# Reading a nanobody's interface with Lrs14

The starting design is a nanobody that sits against a mostly helical face of Lrs14, a helix-turn-helix transcriptional regulator from Sulfuracidifex. All structures here are models, so every effect on binding is a prediction rather than a measurement.

Target: MNSQIEILDTARESIKCCYKISDTDFDCLVLLAKLGRPTSSEEMASVMNLSKTTVENSLKKLLDLDLIARQKSNDESRRIGRPKFIYTVSDELLNKIKEDLNRCAETIKNSISASS

Starting design: QVQLVESGGGLVQAGGSLRLSCAASGYIFDNTNFGWFRQAPGKEREGVAAMRDEIDFTLYADSVKGRFTISRDKGKNTVYLQMDSLKPEDTATYYCAANSLGRGGTVDTQWGQGTQVTVSS

Folding the sequences together gives this model.
């Protein structure tokens, strides 16, 4: 857990650049990793002192990037209205990030080589 | 119930520093989040800094990042906001806040009374 967080913090700028995400988006990823359990957008918003909408926008970006996963919560007896989701960091998060950063670096190198 | 009392506000010249204190009393749950908010006249209240000490998590608004530092002294039950390199734009009433997630996902936020910070040019 601590080593995962240290690696994320060390690579913050590279991760943000490669995925084209904001500081807020990155902070959501770090918080979810630090909590280490399935977590609702409401709890994340409470910890971050941000609106639920702002947090959910960031979570959507992280979902689209496959950096996190979500599932429907069944412990709420809600029959009408929006489904309640809980979120976790993806399995093998660091391996996925390593692979994505490698591809990003190769793309940049290839662009430079092609434009001589 | 937690009760919050802020102190440390005042008038300071641009480029100066202030340290705000927020004394917390009463029962504090382990999952309590602490934060600082500010509100200038005619503007909505905005979050400035947040922390959840148990997981070593801190967060800052972009406008104060690198200049402000939130911290907590558990022994004194006090949360601090160290404000350096102050700008006239930082002029506002600053509020300490504590919240926790209750049953059913409700958030119960306790606020201090606020302390005025005025930064002159």
């Amino acid at each position: 857990m601590n080593s995962q967080i240290e690696i994320l913090d060390t690579a913050r700028e590279s991760i943000k650049c490669c995925y084209k995400i904001s500081d807020t988006d990155f902070d959501c990823l770090v918080l979810l990793a630090k909590l280490g359990r399935p977590t609702s957008s409401e709890e994340m918003a409470s910890v971050m002192n941000l609106s639920k909408t702002t947090v959910e926008n960031s979570l959507k970006k992280l979902l689209d990037l496959d950096l996190i996963a979500r599932q429907k919560s069944n412990d709420e007896s809600r029959r009408i209205g929006r489904p309640k989701f809980i979120y976790t960091v993806s399995d093998e998060l660091l391996n996925k990030i390593k692979e994505d950063l490698n591809r990003c670096a190769e793309t940049i190198k290839n662009s430079i080589s092609a434009s001589s | 119930q937690v009760q919050l009392v802020e102190s440390g506000g005042g008038l300071v010249q641009a480029g100066g520093s202030l340290r705000l204190s927020c004394a917390a009393s009463g029962y504090i749950f382990d999952n309590t989040n602490f934060g600082w908010f500010r509100q200038a006249p005619g503007k909505e209240r905005e979050g400035v800094a947040a922390m959840r000490d148990e997981i070593d998590f801190t967060l800052y608004a972009d406008s104060v990042k690198g200049r402000f530092t939130i911290s907590r002294d558990k022994g004194k039950n006090t949360v601090y906001l160290q404000m350096d390199s102050l700008k006239p734009e930082d002029t506002a009433t600053y509020y300490c806040a504590a919240n926790s997630l209750g049953r059913g996902g409700t958030v119960d936020t306790q606020w201090g009374q606020g302390t005025q910070v005025t930064v002159s040019s």

Numbering runs sequentially along each chain and follows no antibody scheme. In CDR2, the binder's Ile55, Phe57 and Leu59 cover a largely nonpolar patch that includes the target's Leu31, Leu35, Val47 and Met48. The binder's Asn33 (CDR1) and Asn99 (CDR3) hydrogen-bond to the target's Ser46. From the framework, Phe37 rests on the target's Asn49 and Lys65 forms a salt bridge with its Asp23.

Edits are always to the binder, and each mutant is built on and compared with the running best, initially the starting design.

## Mutant 1

Q: Val107 in CDR3 rests against the target's Ser46. What follows from changing valine 107 to alanine?

A: Predicted affinity is about the same, and the starting design stays. Alanine only grazes Ser46, and the binder's Asn33 loses its hydrogen bond there, so neither contact seems essential.

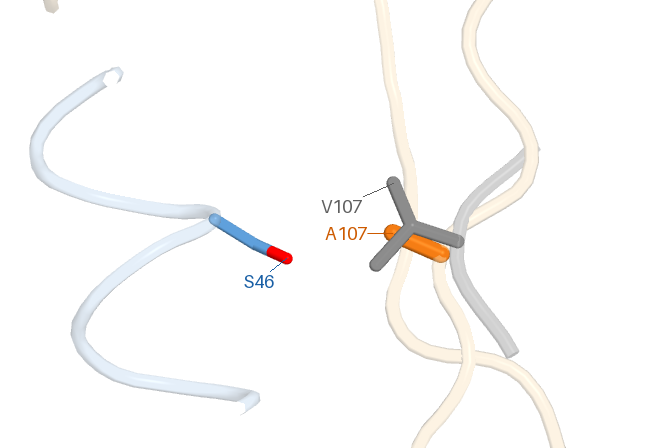
Valine 107 to alanine beside Ser46, with the old side chain gray, the new one orange and target residues blue. Only one of the repeated predictions is pictured each time, with dashes for its possible hydrogen bonds; the text follows the consensus of the predictions, so the two can differ.

## Mutant 2

Q: Arg52 in CDR2 touches the target's Val47 and pairs with Glu43, but lies near its positive Arg37. Gly104 in CDR3 has no steady contact. How do arginine 52 to lysine and glycine 104 to aspartate fare?

A: The pair is predicted to improve binding and becomes the running best. Lys52 packs against the target's Leu35 and Val47, shedding both the salt bridge and the like-charge neighbor. Asp104 makes a backbone hydrogen bond with the target's Lys84, while Asn33 and Asn99 lose some contacts. Reduced repulsion or the new bond could be responsible.

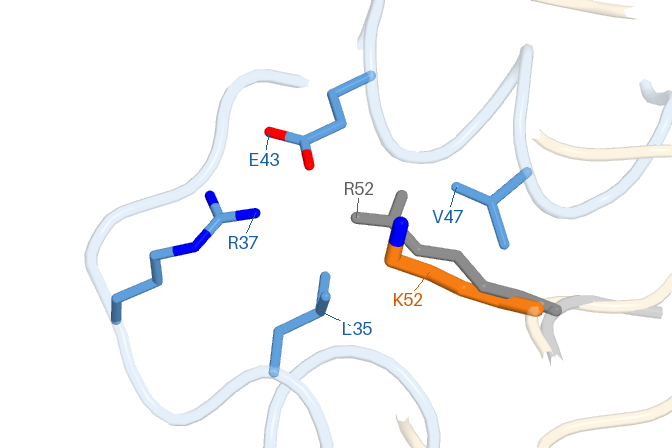
Arginine 52 to lysine, with the target's Leu35, Arg37, Glu43 and Val47.

## Mutant 3

Q: In CDR3, Gly105 grazes the target's Glu42 and Lys84, and Thr109 has no steady partner. What about glycine 105 to tyrosine with threonine 109 to tyrosine?

A: This mutant comes out ahead in the prediction, and both edits carry forward. Tyr105 lies against the target's Lys84, Tyr109 brushes Ser46 and Asn49, and the binder's Asn33 regains Val47. A ring against lysine's hydrocarbon stem may help, though neither edit is isolated.

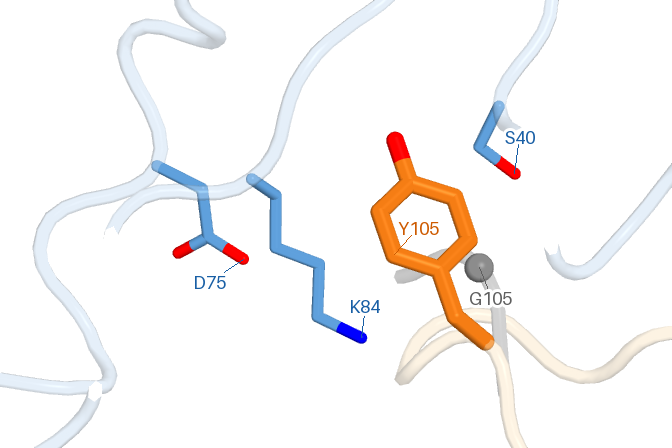
Glycine 105 to tyrosine, with the target's Ser40, Asp75 and Lys84.

## Mutant 4

Q: Gly35 in CDR1 lightly touches the target's Asn49, and Leu59 packs against its Asp27 and Met48. What do glycine 35 to serine and leucine 59 to lysine do?

A: Predicted affinity is much lower, so both are dropped. Ser35 hydrogen-bonds to Asn49 and Lys59 adds a salt bridge with Asp27, but the binder's Asn33 and Asn99 lose contacts and Asp104 nears the target's negative Asp75. Burying charge beside Met48 may cost more than the new bonds repay.

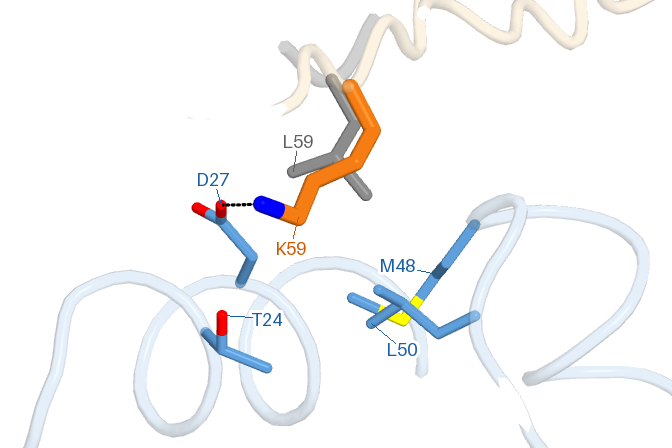
Leucine 59 to lysine, with the target's Thr24, Asp27, Met48 and Leu50.

## Mutant 5

Q: Asn33 touches the target's Val47, and Asn99 hydrogen-bonds to the backbone of its Ser46. How does the design respond to asparagine 33 to glutamine and asparagine 99 to valine?

A: It falls far behind in the prediction and is set aside. No reliable binding arrangement emerges. Valine's side chain cannot hydrogen-bond and glutamine needs more room, so either could be the cause.

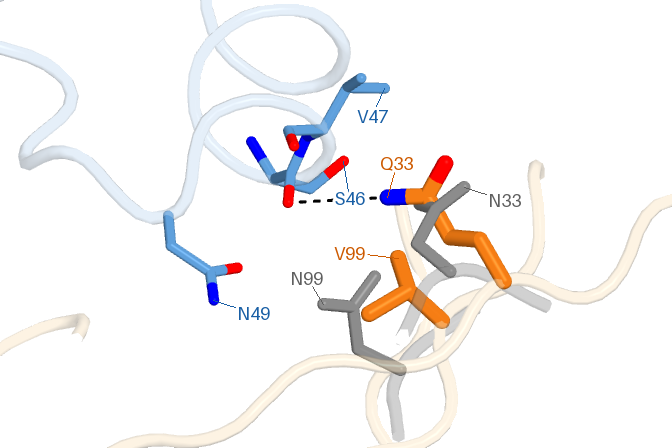
Asparagine 33 to glutamine and asparagine 99 to valine, with the target's Ser46, Val47 and Asn49.

## Mutant 6

Q: Phe57 nestles among the target's Leu31, Lys34, Val47 and Met48, while Tyr109 skims Ser46 and Asn49. What comes of phenylalanine 57 to leucine and tyrosine 109 to leucine?

A: The edits are predicted to impair binding severely, and neither is kept. The model cannot place this binder with confidence. Losing the well-surrounded ring at 57 is the likelier cause.

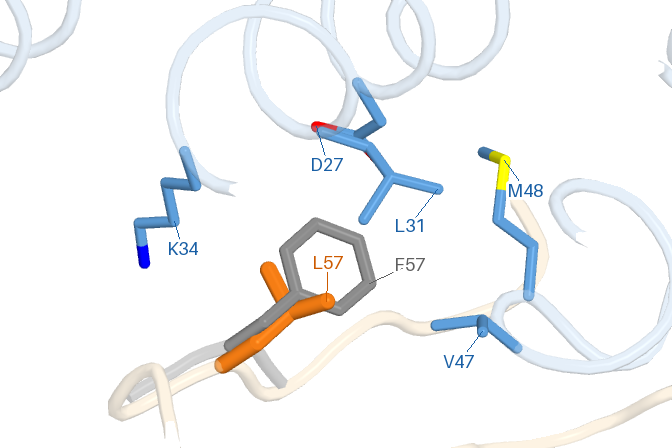
Phenylalanine 57 to leucine, with the target's Asp27, Leu31, Lys34, Val47 and Met48.

## Mutant 7

Q: Phe29 in CDR1 has no steady contact, whereas Lys52 leans on the target's Leu35 and Val47. How do phenylalanine 29 to serine and lysine 52 to asparagine compare?

A: They come out behind in the prediction, leaving the running best in place. Neither new residue holds the target, and Lys65 loses its salt bridge, although CDR3 gains contacts. Asparagine may be too short to reach the nonpolar patch, or Phe29 may support its own loop.

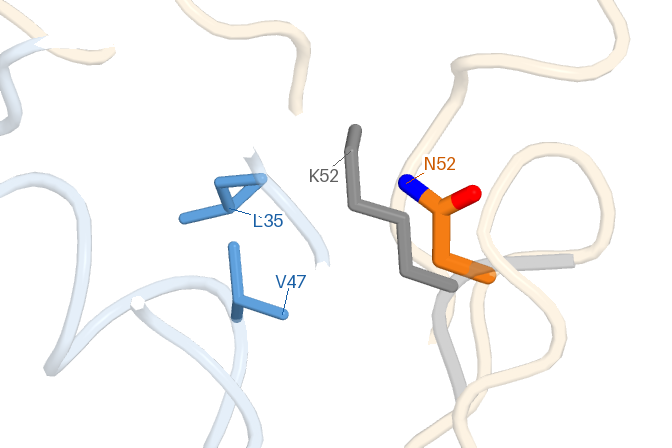
Lysine 52 to asparagine, with the target's Leu35 and Val47.

## Mutant 8

Q: Ile55 packs against the target's Lys34 and Leu35. What is the effect of isoleucine 55 to tryptophan?

A: Predicted affinity drops sharply, and isoleucine stays. The complex has no dependable pose, perhaps because the bulky indole cannot fit against this helix.

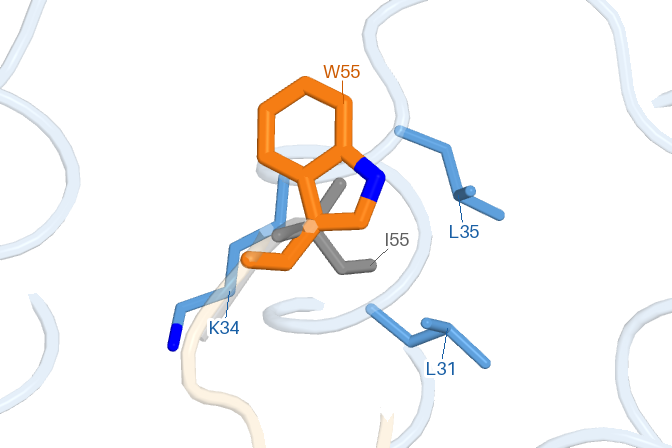
Isoleucine 55 to tryptophan, laid onto the earlier design's pose, with the target's Leu31, Lys34 and Leu35.

## Mutant 9

Q: Leu101 in CDR3 touches the target's Glu43, and Tyr109 skims Ser46 and Asn49. What happens with leucine 101 to serine and tyrosine 109 to glutamine?

A: The prediction hardly moves, and the running best stands. Ser101 still meets Glu43 and Gln109 grazes Asn49, while Tyr105 and Val107 lose packing. Neither edited position appears to need a large side chain.

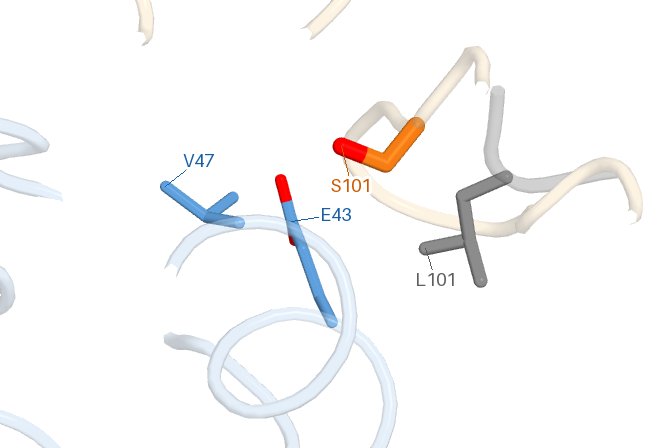
Leucine 101 to serine, with the target's Glu43 and Val47.

## Mutant 10

Q: Phe57 sits in the patch around the target's Leu31 and Met48, and Asn99 bonds to its Ser46 backbone. What about phenylalanine 57 to tyrosine with asparagine 99 to aspartate?

A: The pair is predicted to impair binding greatly and is discarded. No convincing pose forms. The hydroxyl may be unwelcome in a nonpolar site, or the trouble may be that aspartate cannot donate asparagine's hydrogen bond.

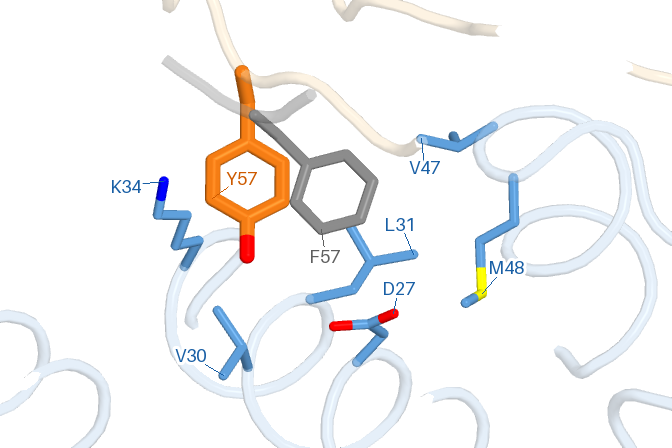
Phenylalanine 57 to tyrosine, laid onto the earlier design's pose, with the target's Asp27, Val30, Leu31, Lys34, Val47 and Met48.

## Mutant 11

Q: Leu59 lies against the target's Asp27 and Met48. How does leucine 59 to phenylalanine fare?

A: Predicted affinity is higher, making this the running best. The ring keeps both partners and reaches the target's Thr24 and Leu50. The binder's Phe57 adds Val30 and its Lys65 gains a salt bridge with Asp27, though Tyr105 leaves Lys84. The larger nonpolar side chain probably fills space that leucine left open.

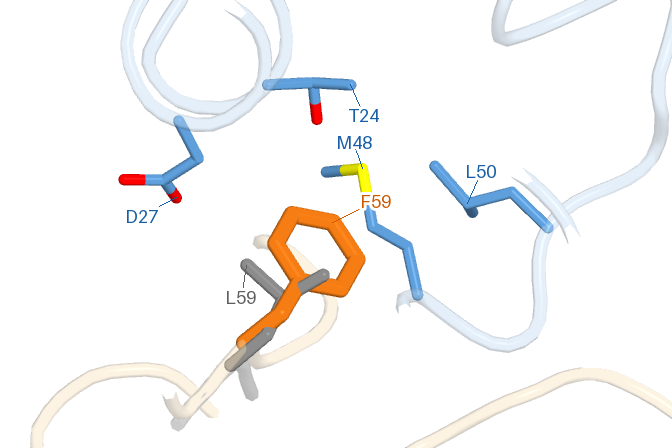
Leucine 59 to phenylalanine, with the target's Thr24, Asp27, Met48 and Leu50.

## Mutant 12

Q: Asp56 in CDR2 makes a backbone hydrogen bond with the target's Lys34, and Phe57 packs alongside. What results from aspartate 56 to threonine and phenylalanine 57 to methionine?

A: This mutant comes out far behind in the prediction and is not kept. Its placement is uncertain. Flexible methionine may replace a flat ring poorly, or branched threonine may reshape the loop.

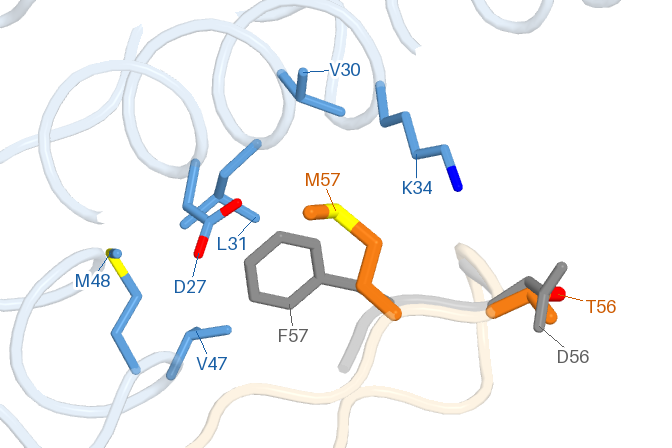
Aspartate 56 to threonine and phenylalanine 57 to methionine, with the target's Asp27, Val30, Leu31, Lys34, Val47 and Met48.

## Mutant 13

Q: Leu101 rests on the target's Glu43. What does leucine 101 to asparagine do?

A: Predicted binding is essentially level, so leucine remains. Asn101 keeps Glu43 and hydrogen-bonds to the target's Ser46, but the binder's Asn99 loses a bond to Asn49 and Lys65 loses its bridge to Asp27. As with serine, the site seems tolerant.

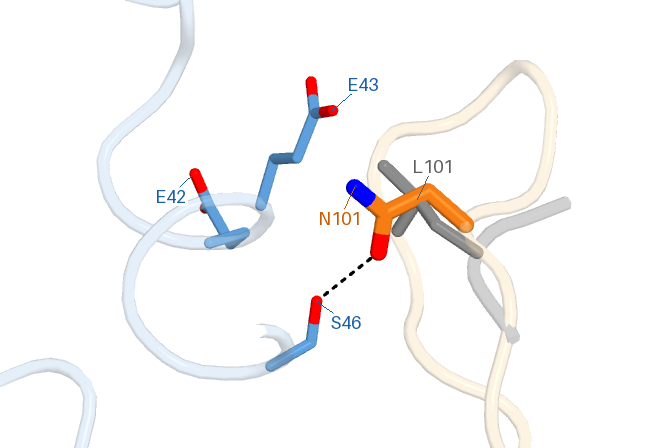
Leucine 101 to asparagine, with the target's Glu42, Glu43 and Ser46.

## Mutant 14

Q: The binder's Phe34 in CDR1 has no steady contact, and Asp104 now grazes the target's Arg79. How do phenylalanine 34 to leucine and aspartate 104 to lysine perform?

A: Predicted affinity is lower, and both are dropped. Leu34 stays off the target, Lys104 brushes its Lys84, and the binder's Tyr105 loses contact with Pro83. Positive charge may suit this basic target loop poorly, or leucine may disturb the nanobody's core.

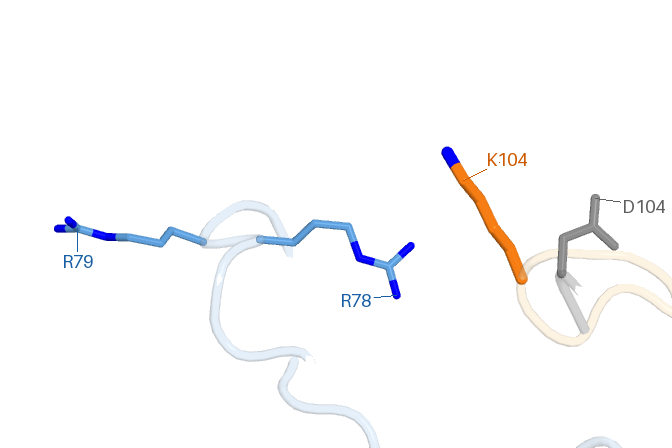
Aspartate 104 to lysine, with the target's Arg78 and Arg79.

## Mutant 15

Q: Phe57 spans the target's Val30, Leu31, Lys34, Val47 and Met48, while Asn99 bonds to Ser46 and Asn49. What follows from phenylalanine 57 to leucine with asparagine 99 to lysine?

A: The combination is predicted to impair binding heavily, and the running best holds. Lys99 preserves asparagine's contacts, but Leu57 retains only Leu31 and Lys34, and the binder's Asp56 loses its backbone bond. Despite some new contacts elsewhere, this suggests that leucine underfills the patch.

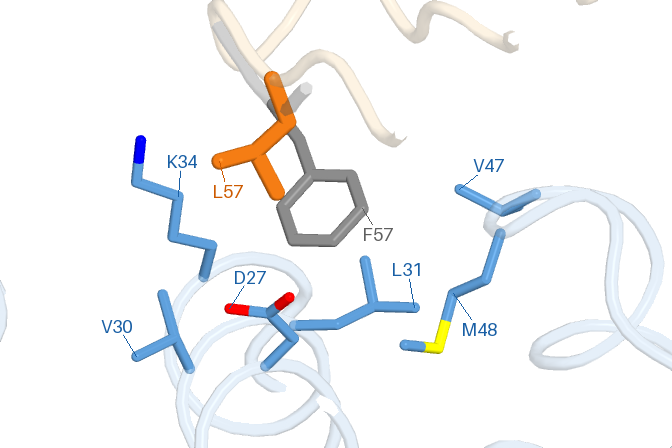
Phenylalanine 57 to leucine, with the target's Asp27, Val30, Leu31, Lys34, Val47 and Met48.

## Mutant 16

Q: Asn33 and Phe57 both touch the target's Val47. What about asparagine 33 to proline with phenylalanine 57 to leucine?

A: The mutant lands far behind in the prediction and is set aside. No trustworthy pose appears. Proline may distort CDR1, on top of any packing lost with the ring.

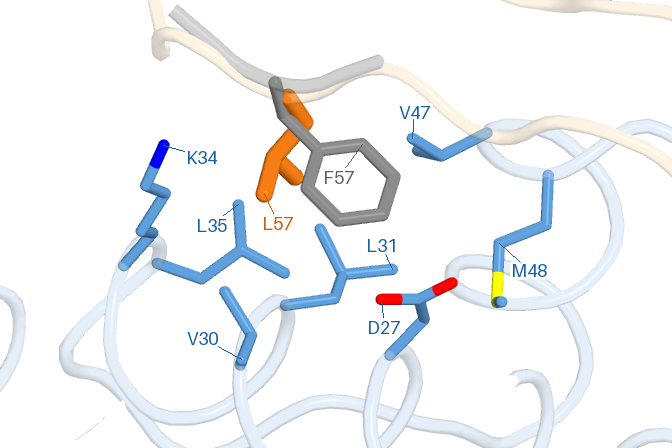
Phenylalanine 57 to leucine, laid onto the earlier design's pose, with the target's Asp27, Val30, Leu31, Lys34, Leu35, Val47 and Met48.

## Mutant 17

Q: The binder's Phe34 has no steady partner, and Ala50 in CDR2 meets the target's Met48 and Asn49. How do phenylalanine 34 to asparagine and alanine 50 to valine fare?

A: Predicted affinity is far lower, so neither carries forward. The model finds no settled position for the binder. Valine may crowd the interface, or asparagine may weaken the fold.

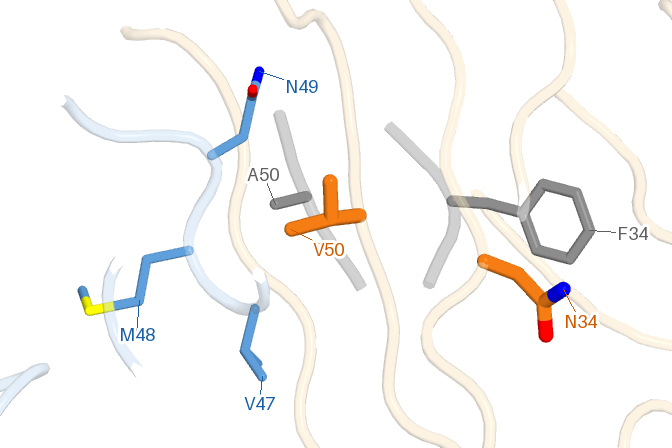
Alanine 50 to valine and phenylalanine 34 to asparagine, with the target's Val47, Met48 and Asn49.

## Mutant 18

Q: Asn33 packs against the target's Val47. What is the effect of asparagine 33 to lysine?

A: This edit alone is predicted to impair binding severely, and asparagine stays. The pose becomes unreliable. Together with the glutamine and proline mutants, this suggests a tight site that is sensitive to shape.

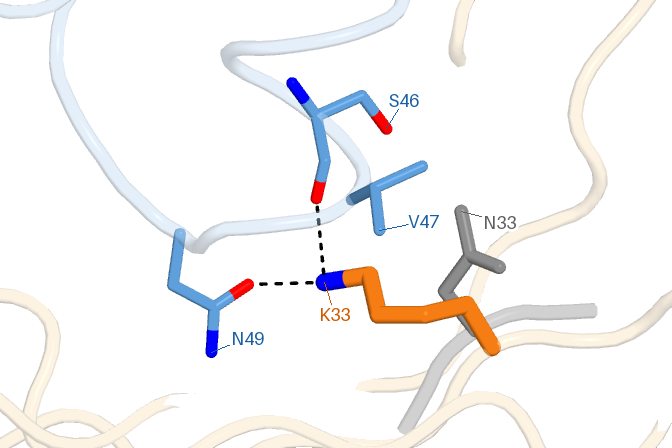
Asparagine 33 to lysine, with the target's Ser46, Val47 and Asn49.

## The final design

The best design overall is mutant 11, which differs from the start by Lys52, Phe59, Asp104, Tyr105 and Tyr109. It comes out far ahead of the start in the prediction, with a confidently modeled interface.

Final design: QVQLVESGGGLVQAGGSLRLSCAASGYIFDNTNFGWFRQAPGKEREGVAAMKDEIDFTFYADSVKGRFTISRDKGKNTVYLQMDSLKPEDTATYYCAANSLGRDYTVDYQWGQGTQVTVSS

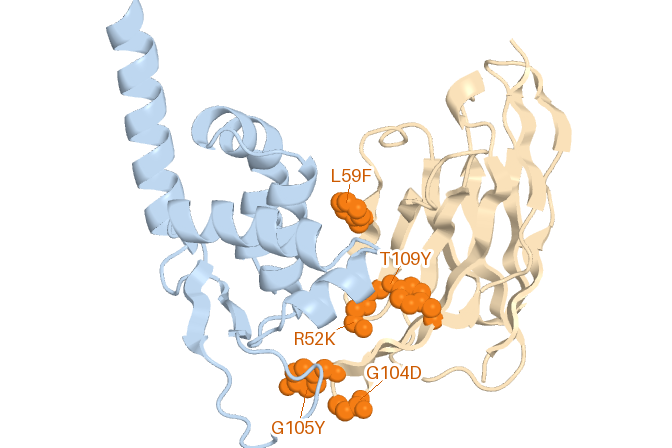
The whole final complex, with the target pale blue, the binder pale orange and side chains that differ from the start as orange spheres.

## What this target wants

The predictions favor nonpolar CDR2 packing around the target's Leu31, Val47 and Met48. Phenylalanine at binder position 59 is the only isolated improvement. Phenylalanine also looks preferred at 57, where every replacement fares much worse, though always alongside another edit. Isoleucine at 55 and lysine at 52 cover the target's Leu35, and framework Lys65 pairs with its Asp23 and Asp27.

Around the target's Ser46 to Asn49, the predictions favor keeping the compact Asn33, Ala50 and Asn99. Near its basic loop, they lean toward Asp104 and Tyr105, the latter finally resting on Arg82 and Pro83. Binder positions 101, 107 and 109 appear more forgiving.

The clearest edits to avoid are tryptophan at 55 and lysine at 33. Paired edits also argue against lysine at 59 or 104, a short side chain at 52, and replacing the binder's Phe34. An added hydrogen bond or salt bridge does not by itself ensure better predicted binding.